The target was zebrafish (Danio rerio) leucine-rich repeat-containing protein 39, or lrrc39. The site lay across a series of its loops, where acidic side chains mingled with arginines, neutral polar residues and a few hydrophobic ones.

Target sequence: MTGVTVCCGTVNSIKALWETRIKKTKDDLKKEKEQKDRRAVGRLTGAWEDRIILAKLKEKIVTEEGRVILRIEKEEWKTLPPALVQLSQIQEWQLHRIGLQRIPRFISSFQSLIVLDLSRNSVTEIPKEIGKLTRLRELLLSYNRVSYVPEELGCCENLEKLELAMNRDLDELPTQLSNLKKLSHLDLSMNQFTTIPDCVVNLPSLEWLDMGSNILETLPDNIHRMEKLHTLWLPRNELEYLPDNISRMKSLDTLVLSKNKLRDIPPLMEGMSNLRFVNFRDNPLTYDVTLPDLNEDVEEEENDREMFGREFMNFYIQEARKRGSQNFTSVLNVMLEGVSETA

The starting binder was a 123-residue nanobody: EVQVVESGGGLVQPGGSLRLSCAASGFTFDRYSYAMAWYRQAPGNQHERVAIITSGGSTNYPDSVKGRFTISRDNAKNTGYLQMNSLKSEDTAVYYCAARYWGEGYRPEYDYWGQGTQVTVSS

This is the structural model for those sequences.
């Protein structure tokens, strides 16, 4: 692809021409630098550059409590050099804000890797080679650009924590994710999920799930299959109702449902004995209720109990029963009075 | 500033079809992650989401319209569409297009709503 065809065109055509020329200029400067470096160092330039890069990488290795850690933060590394494979004994990658665009395929050489923390980069895909990392316990990719998760992630049989928050185009997961028998912590917040995927509901060990700030309109009816889930974050979605089976989630301790579109609270939730923290703030609940003893909380201070906690939930459920019965009774009385008048 | 404008509403007989358009201006789809959704509101009711399409192309519909409504988008034209087939009198409502923007942080909300287009299904 030599040269740029110059023609009179639209603004978009002119923009494309400029972008092509900018890229070519950058490529040409890179080639000139590479050629200059070869002339300065001689015929061993490639091997010498690898040794220099490796020396720089070795300076980024720290040992903490017996773990060998590669730590790079706020220093530009858009790609990682292949020379890194020579340090395959590294047990943690802590690479934050380095502009990393790709997880290299040679990641499979890092068989000792326990933690892969690539948070706040520009990673667009997870390579299938991730599945070779059978000792991996934590994969942290929050604040990246991942739009697809490979089925091979299901081969990381020791994975305990997966964070994919703020991968703004992520909207589905592979069914093989349910093979992660040890996964206990899953963060899928700030993405574009429209449902909780079936593979997530089928995770046998999941204890903590965040799907806040997604586009959930409903929850699956089989949500109760998550028998070990104790914390569920669902704020800032579009949930209009909760399935009755949510009351069967016996391990659930914390449930955050703020800023949804819930109109009511399922009455069976009153029996959820482990539920200690529940948040219904900023939902268009049908009934306005106020807890009866607010003045016992010192008059000068704000009380957050009205839309927060189990006490509010139970009071709302009880009040909804009373008002529902009163409304039915009133309608029946009007109907009976109407019949009496016509009779 | 970003604006979305609906068009294509009108009067149609039961069983008929309409195609609504949502033209977006003031932003570039290739720079931001956007989901586009269609909502409707009949008198006395709250907004109901009838279709959503994510930036990745995944779609979702409530049972009330599933199989009859199809959402799509043309990123080159900054335009979304709602194809409504087999229309029923219950589909009579003002239809709103919304574009949801994913910016920094964890607060995705629909930042851009249109003014709505009336769809009336009657004989």
């Amino acid at each position: 692809m030599t040269g740029v065809t110059v023609c009179c065109g639209t603004v978009n055509s002119i923009k494309a021409l400029w972008e092509t020329r900018i890229k070519k200029t950058k490529d040409d400067l890179k080639k000139e630098k590479e050629q200059k470096d070869r002339r300065a160092v001689g015929r061993l330039t490639g091997a010498w550059e690898d040794r220099i890069i490796l020396a720089k990488l070795k300076e980024k290795i720290v040992t903490e409590e017996g773990r060998v850690i590669l730590r790079i933060e706020k220093e530009e590394w858009k790609t990682l050099p292949p020379a890194l494979v020579q340090l395959s004994q590294i047990q943690e990658w802590q690479l934050h804000r380095i502009g990393l665009q790709r997880i290299p395929r040679f990641i499979s050489s890092f068989q000792s890797l326990i933690v892969l923390d690539l948070s706040r980069n520009s990673v667009t895909e997870i390579p299938k080679e991730i599945g070779k990392l059978t000792r991996l316990r934590e994969l942290l990719l929050s604040y990246n650009r991942v739009s697809y998760v490979p089925e091979e992630l299901g081969c990381c049989e020791n994975l305990e924590k997966l964070e994919l928050a703020m991968n703004r185009d992520l909207d589905e997961l592979p069914t093989q994710l349910s093979n992660l028998k040890k996964l206990s912590h899953l963060d899928l917040s700030m993405n574009q999920f429209t449902t909780i995927p079936d593979c997530v509901v089928n995770l046998p060990s999941l204890e903590w799930l965040d799907m806040g700030s997604n586009i959930l309109e409903t929850l699956p009816d089989n949500i109760h299959r998550m028998e070990k889930l104790h914390t569920l974050w669902l704020p800032r979605n579009e949930l209009e109702y909760l399935p009755d089976n949510i009351s069967r989630m016996k391990s659930l301790d914390t449930l955050v449902l703020s800023k949804n579109k819930l109109r009511d609270i399922p009455p069976l939730m009153e029996g959820m004995s482990n539920l200690r923290f529940v948040n219904f703030r900023d939902n268009p609940l049908t009934y306005d209720v106020t807890l009866p003893d607010l003045n016992e909380d010192v008059e000068e201070e704000e009380n957050d109990r009205e839309m927060f906690g189990r006490e509010f939930m139970n009071f709302y459920i009880q009040e909804a029963r009373k008002r529902g019965s009163q409304n039915f009774t009133s309608v029946l009385n009007v109907m009976l009075e109407g019949v009496s008048e016509t009779a | 500033e970003v604006q979305v404008v609906e068009s294509g509403g009108g009067l149609v007989q039961p069983g008929g079809s309409l195609r609504l358009s949502c033209a977006a201006s003031g932003f570039t789809f290739d720079r931001y992650s956007y989901a586009m959704a269609w909502y409707r509101q009949a008198p006395g009711n709250q907004h109901e989401r009838v279709a959503i399409i994510t930036s990745g192309g995944s779609t979702n519909y409530p049972d009330s319209v599933k199989g009859r409504f199809t959402i799509s988008r043309d990123n080159a034209k900054n335009t979304g569409y709602l194809q409504m087939n087999s229309l029923k009198s219950e589909d009579t409502a003002v239809y709103y297009c919304a574009a949801r923007y994913w910016g920094e942080g964890y607060r995705p909300e629909y930042d851009y709503w249109g003014q709505g287009t009336q769809v009336t299904v009657s004989s």

All structures and binding outcomes described here were computed predictions, not experimental observations. Residues are numbered sequentially along each chain, without an antibody numbering scheme.

Initially, the binder's three complementarity-determining loops (CDRs) all took part. CDR1 met target Arg168 and Asp169, CDR2 hydrogen-bonded to target Asp169, Asp171 and Gln192, and Trp102 of CDR3 lay against target Arg168, Asn191, Gln192 and Ile215. The framework reached target Glu217, Glu238 and Arg263. Each trial modified the working design, meaning the best so far, and was compared with it.

## Trial 1: D30S and A37S

With D30S and A37S in CDR1, the design ranked about the same. Neither position engaged the target consistently before or after, and the substitutions were not kept.

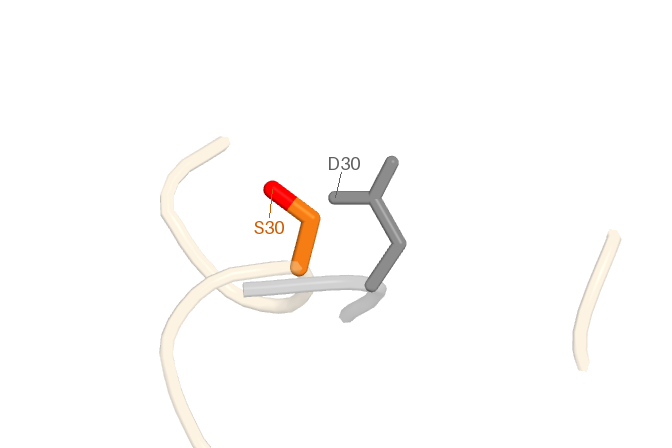
D30S, with no target residue near enough to draw; close-ups show old side chains in gray, new ones in orange and target residues in blue. In every panel, a dashed line is a polar contact in that particular model; the text counts only contacts that most of the models share.

## Trial 2: D30S and S33N

Pairing D30S with S33N ranked worse. Binder Ser33 had hydrogen-bonded to target Arg168 and Asp169, an arrangement that the longer asparagine may not have suited. The variant could not be placed reliably on the target, so its contacts were unknown.

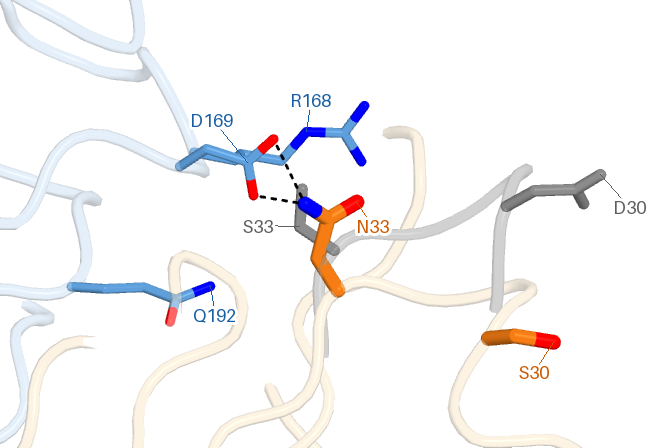
S33N and D30S, with target Arg168, Asp169 and Gln192.

## Trial 3: D30S and Y110F

Combining D30S with Y110F in CDR3 left the ranking essentially unchanged. Binder Phe110 rested against target Ile215 and Glu238, which tyrosine had only grazed. Other contacts came and went, including a lost salt bridge from binder Arg100 to target Glu238, so gains and losses may have cancelled.

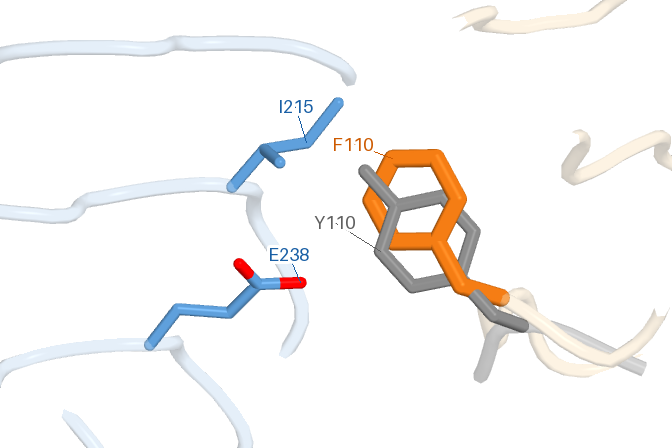
Y110F, with target Ile215 and Glu238.

## Trial 4: D30S and G56S

D30S with G56S in CDR2 was predicted to bind slightly more tightly. Binder Ser56 hydrogen-bonded to target Asp171, which glycine had scarcely reached. That bond was the likelier explanation, since binder position 30 still made no lasting contact. Both substitutions entered the working design.

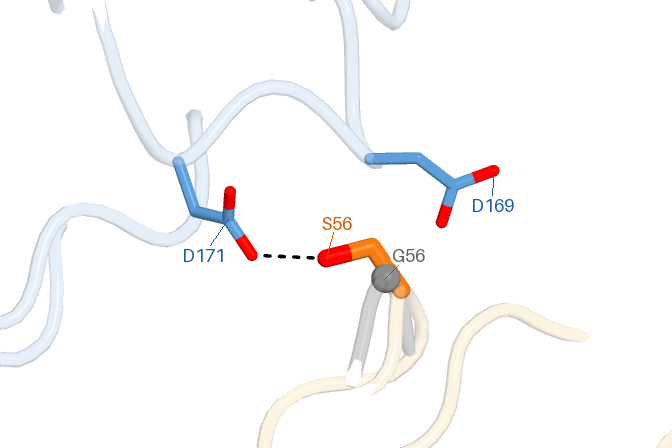
G56S, with target Asp169 and Asp171.

## Trial 5: S56G and G103Y

The reversion S56G, together with G103Y in CDR3, ranked slightly worse. The bond from binder position 56 to target Asp171 disappeared, while binder Tyr103 only brushed target Arg168, as glycine had. The binder also shifted, and its Tyr106 lost its packing against target Met190.

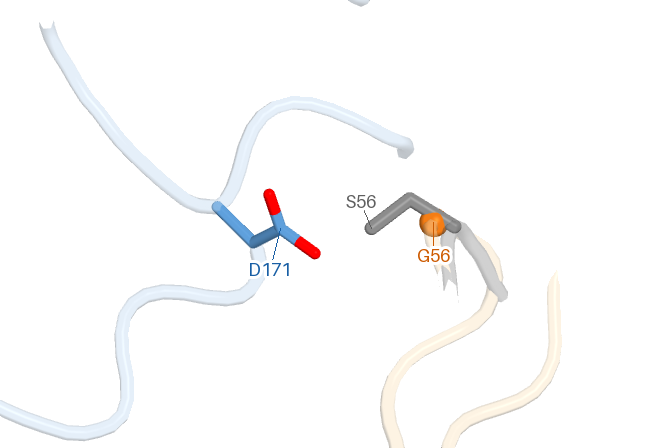
S56G near target Asp171, with the old binder laid onto the new pose.

## Trial 6: S56G and G103T

S56G with G103T was predicted to bind slightly more weakly. Binder Thr103 made little contact with target Arg168. As in trial 5, binder Ser56's hydrogen bond and Tyr106's contact with target Met190 were lost, and either loss could have contributed.

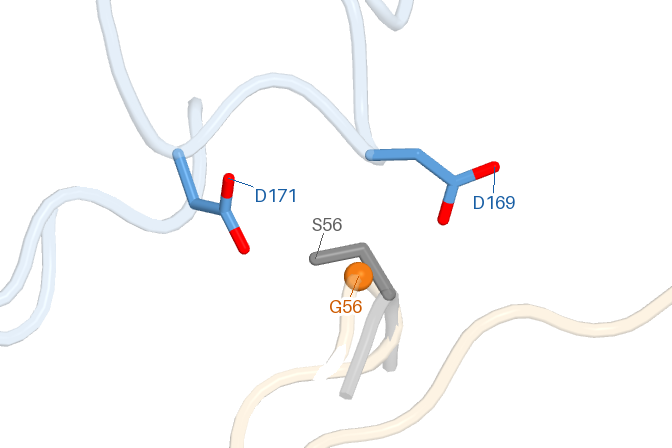
S56G, with target Asp169 and Asp171.

## Trial 7: S56G and A99T

The ranking held about level with S56G and the CDR3 substitution A99T. Binder Thr99 formed no stable contact, and Ser56's bond was again lost. The binder shifted, giving up framework bonds to target Ile215 and Glu238 but gaining CDR3 hydrogen bonds to target Arg168 and Met190, which perhaps compensated. The working design stayed as it was.

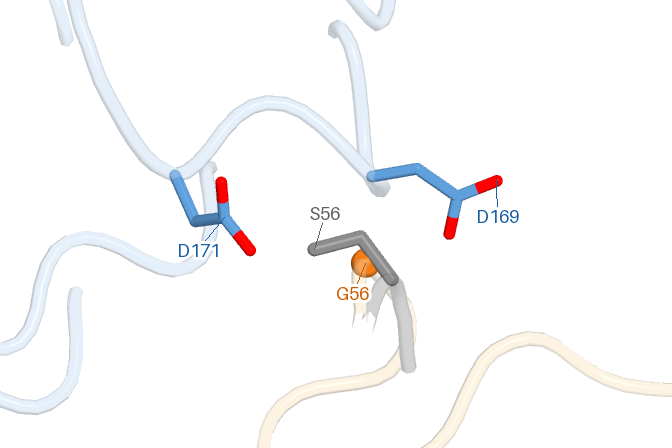
S56G beside target Asp169 and Asp171.

## Trial 8: R31S, Y32G and S56G

R31S and Y32G in CDR1, combined with S56G, ranked better, and all three were carried forward. Neither CDR1 position had a persistent target partner before or after. Binder position 56 gave up its hydrogen bond, while binder Trp102 gained one to the backbone of target Asn191. The substituted residues' own contacts did not explain the gain, though smaller side chains may have let the loops settle differently.

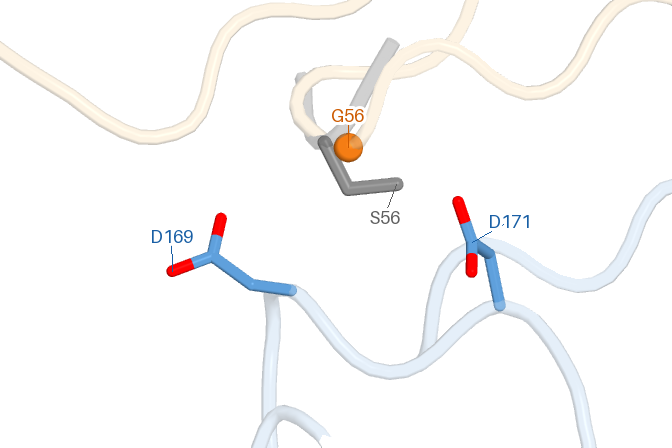
S56G, shown with target Asp169 and Asp171.

## Trial 9: S58H

On its own, S58H in CDR2 was predicted to bind more tightly and joined the working design. Binder Ser58 had hydrogen-bonded to and packed against target Asp171, whereas histidine did both with target Thr194. Its larger polar ring plausibly offered more contact surface while retaining a hydrogen bond. Binder Arg49 also gained packing against target Glu238.

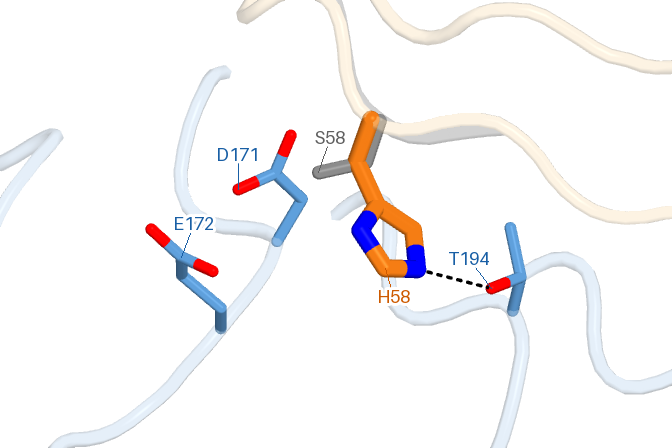
S58H, with target Asp171, Glu172 and Thr194.

## Trial 10: A35I and G103M

The design carrying A35I in CDR1 and G103M in CDR3 ranked worse. Binder Ile35 gained packing against target Gln192 and Ile215, while binder Met103 only skimmed target Met166. However, binder His58 lost its bond to target Thr194, and binder Trp102 its packing against target Asn191. The added bulk may have disturbed more useful contacts than it created.

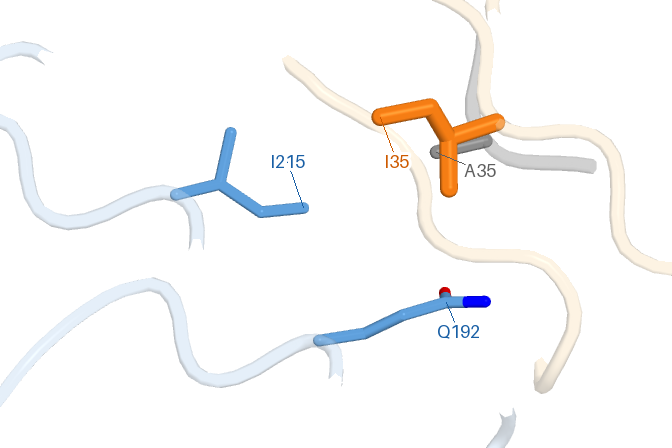
A35I, with target Gln192 and Ile215.

## Trial 11: G32Y, H58S and N60R

Together, G32Y, H58S and the CDR2 substitution N60R ranked far worse. Binder His58 and Asn60 had both lain against target Thr194, but the variant yielded no dependable structure for comparison. Arginine may have been too large there, although its effect could not be separated from those of the two reversions.

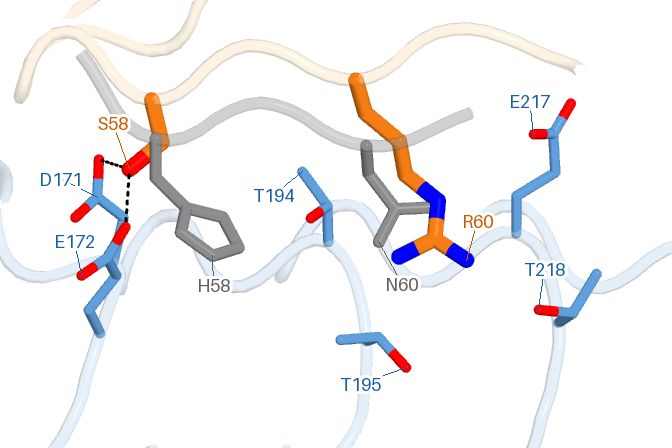
H58S and N60R, with target residues including Asp171, Thr194 and Glu217.

## Trial 12: G56K and H58S

Tighter binding was predicted for G56K with H58S, and both were kept. Where glycine had offered almost nothing, binder Lys56 formed salt bridges with target Asp171 and Glu172, hydrogen-bonded to the backbone of target Ser147 and packed against Asp169 nearby. Binder Ser58 traded histidine's contacts with target Thr194 for a bond to Asp171. Because serine had ranked below histidine in trial 9, the gain probably came from placing lysine's positive charge in this acidic patch.

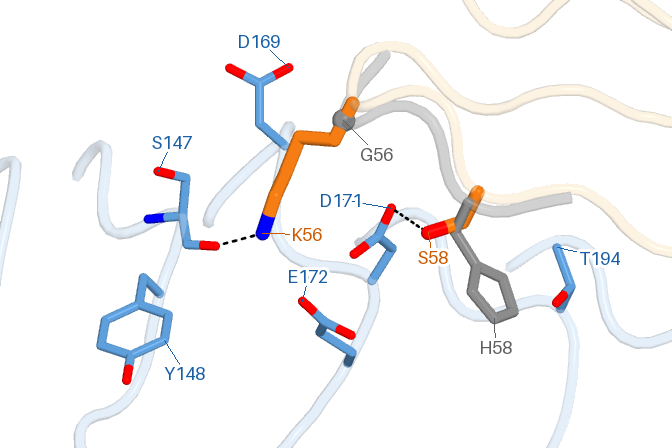
G56K and H58S, with target residues including Ser147, Asp171, Glu172 and Thr194.

## Trial 13: K56R

The K56R variant was predicted to bind more weakly. Binder Arg56 retained lysine's charge and the same target contacts, so these did not explain the decline. Its broad, flat guanidinium group may have fitted less comfortably than lysine's compact amino group.

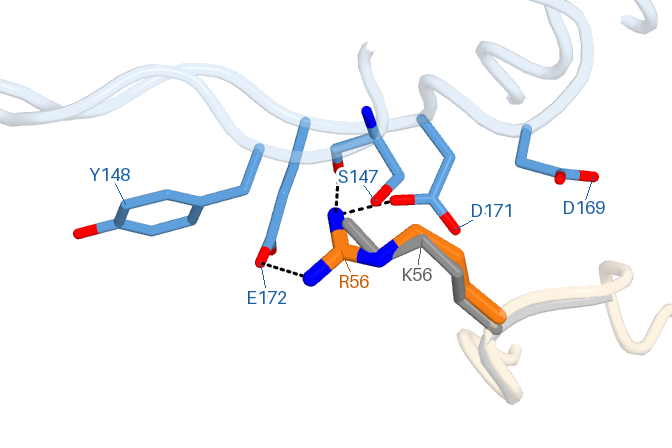
K56R, with target Ser147, Tyr148, Asp169, Asp171 and Glu172.

## Trial 14: Y106G and R107W

Y106G and R107W in CDR3 made no appreciable difference to the ranking and were not adopted. Binder Tyr106 had packed against target Met166, Met190 and Ser213 and bonded to the Ser213 backbone. Glycine surrendered most of this, but binder Trp107, replacing an unengaged arginine, covered target Met190, Ser213 and Arg236. One aromatic side chain apparently stood in for another.

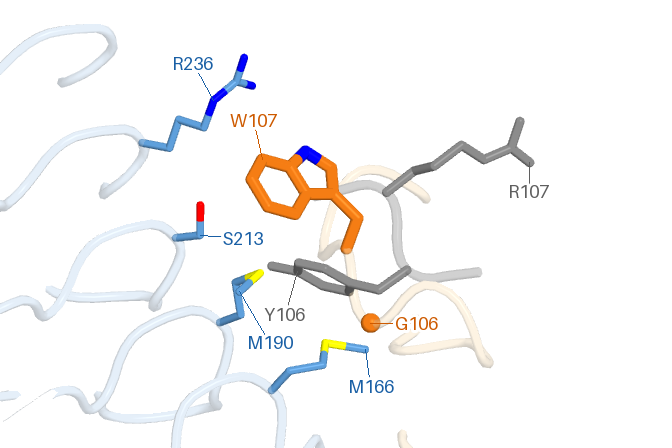
Y106G and R107W, with target Met166, Met190, Ser213 and Arg236.

## Trial 15: I52M and S55T

With I52M and S55T in CDR2, the design ranked far worse. Binder Met52 still lay against target Ile215. Binder Thr55 kept serine's bonds to target Gln192 but lost the one to Asp169. In the framework, Tyr39 and Arg49 lost their bonds to target Glu238, and Arg49 also its bond to the target's Ile215 backbone. The region seemed sensitive to side-chain shape, though neither substitution was tested alone.

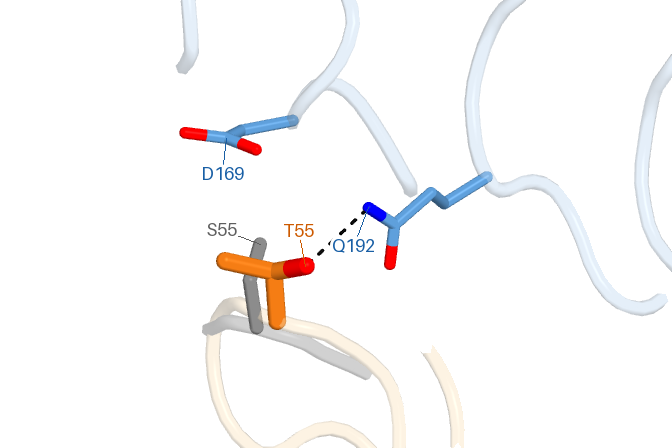
S55T, with target Asp169 and Gln192.

## Trial 16: P62K, Y106G and R107W

The framework substitution P62K, combined with Y106G and R107W, ranked better, and all three were kept. Binder Pro62 had hardly reached target Glu217, whereas lysine formed salt bridges with both Glu217 and Glu240. Binder Gly106 lost tyrosine's contacts, Trp107 rested against target Ser213 and Arg236, and the binder's Gly103 backbone bonded to target Arg168. Since the CDR3 pair alone had been neutral, the comparison pointed to Lys62, probably through charge pairing.

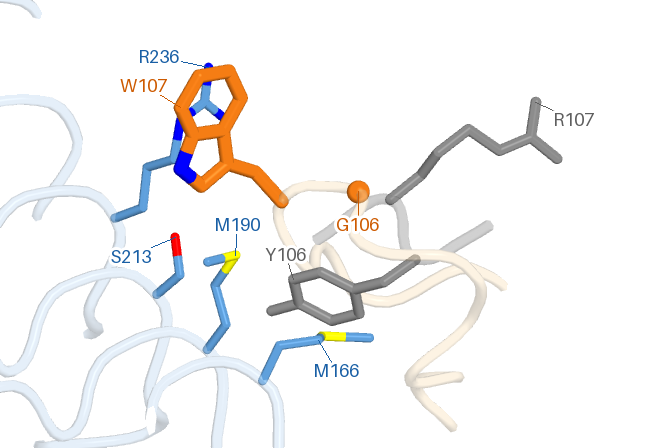
Y106G and R107W beside target Met166, Met190, Ser213 and Arg236.

## The resulting design

The design from trial 16 was the best overall, ranking far better than the start with a confidently predicted interface. It carried D30S, R31S, Y32G, G56K, P62K, Y106G and R107W.

Final sequence: EVQVVESGGGLVQPGGSLRLSCAASGFTFSSGSYAMAWYRQAPGNQHERVAIITSKGSTNYKDSVKGRFTISRDNAKNTGYLQMNSLKSEDTAVYYCAARYWGEGGWPEYDYWGQGTQVTVSS

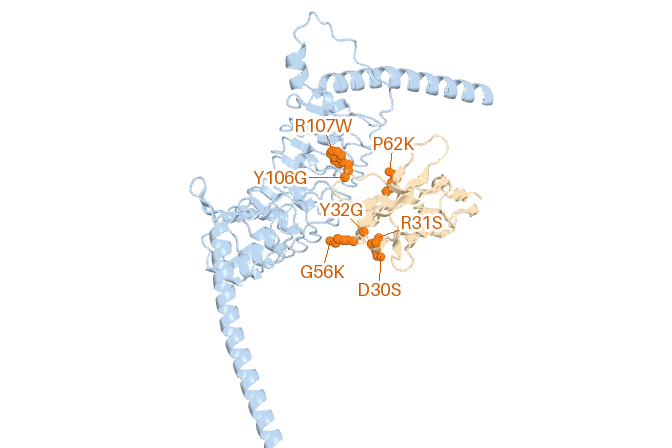
The final complex, with the target pale blue, the binder pale orange and side chains that differ from the start as orange spheres.

The predictions favored a binder lysine at each of two acidic target patches: position 56 beside Asp171 and Glu172, and position 62 beside Glu217 and Glu240. Small hydroxyl side chains at binder positions 33, 54, 55 and 58 supplied hydrogen bonds around target Asp169, Asp171 and Gln192, although histidine also served at 58. Binder Ile52, Trp102, Pro108 and an aromatic residue at 106 or 107 provided packing, while framework Tyr39, Gln46 and Arg49 made polar contacts around target Glu238 and Arg263. Small residues at binder positions 31 and 32 accompanied a gain.

The predictions disfavored arginine in place of binder Lys56, as well as combinations that enlarged binder positions 33, 35, 55, 60 or 103 or replaced Ile52, though those substitutions were never isolated. Overall, they favored adding complementary charge while leaving the existing hydrogen bonds and central packing undisturbed.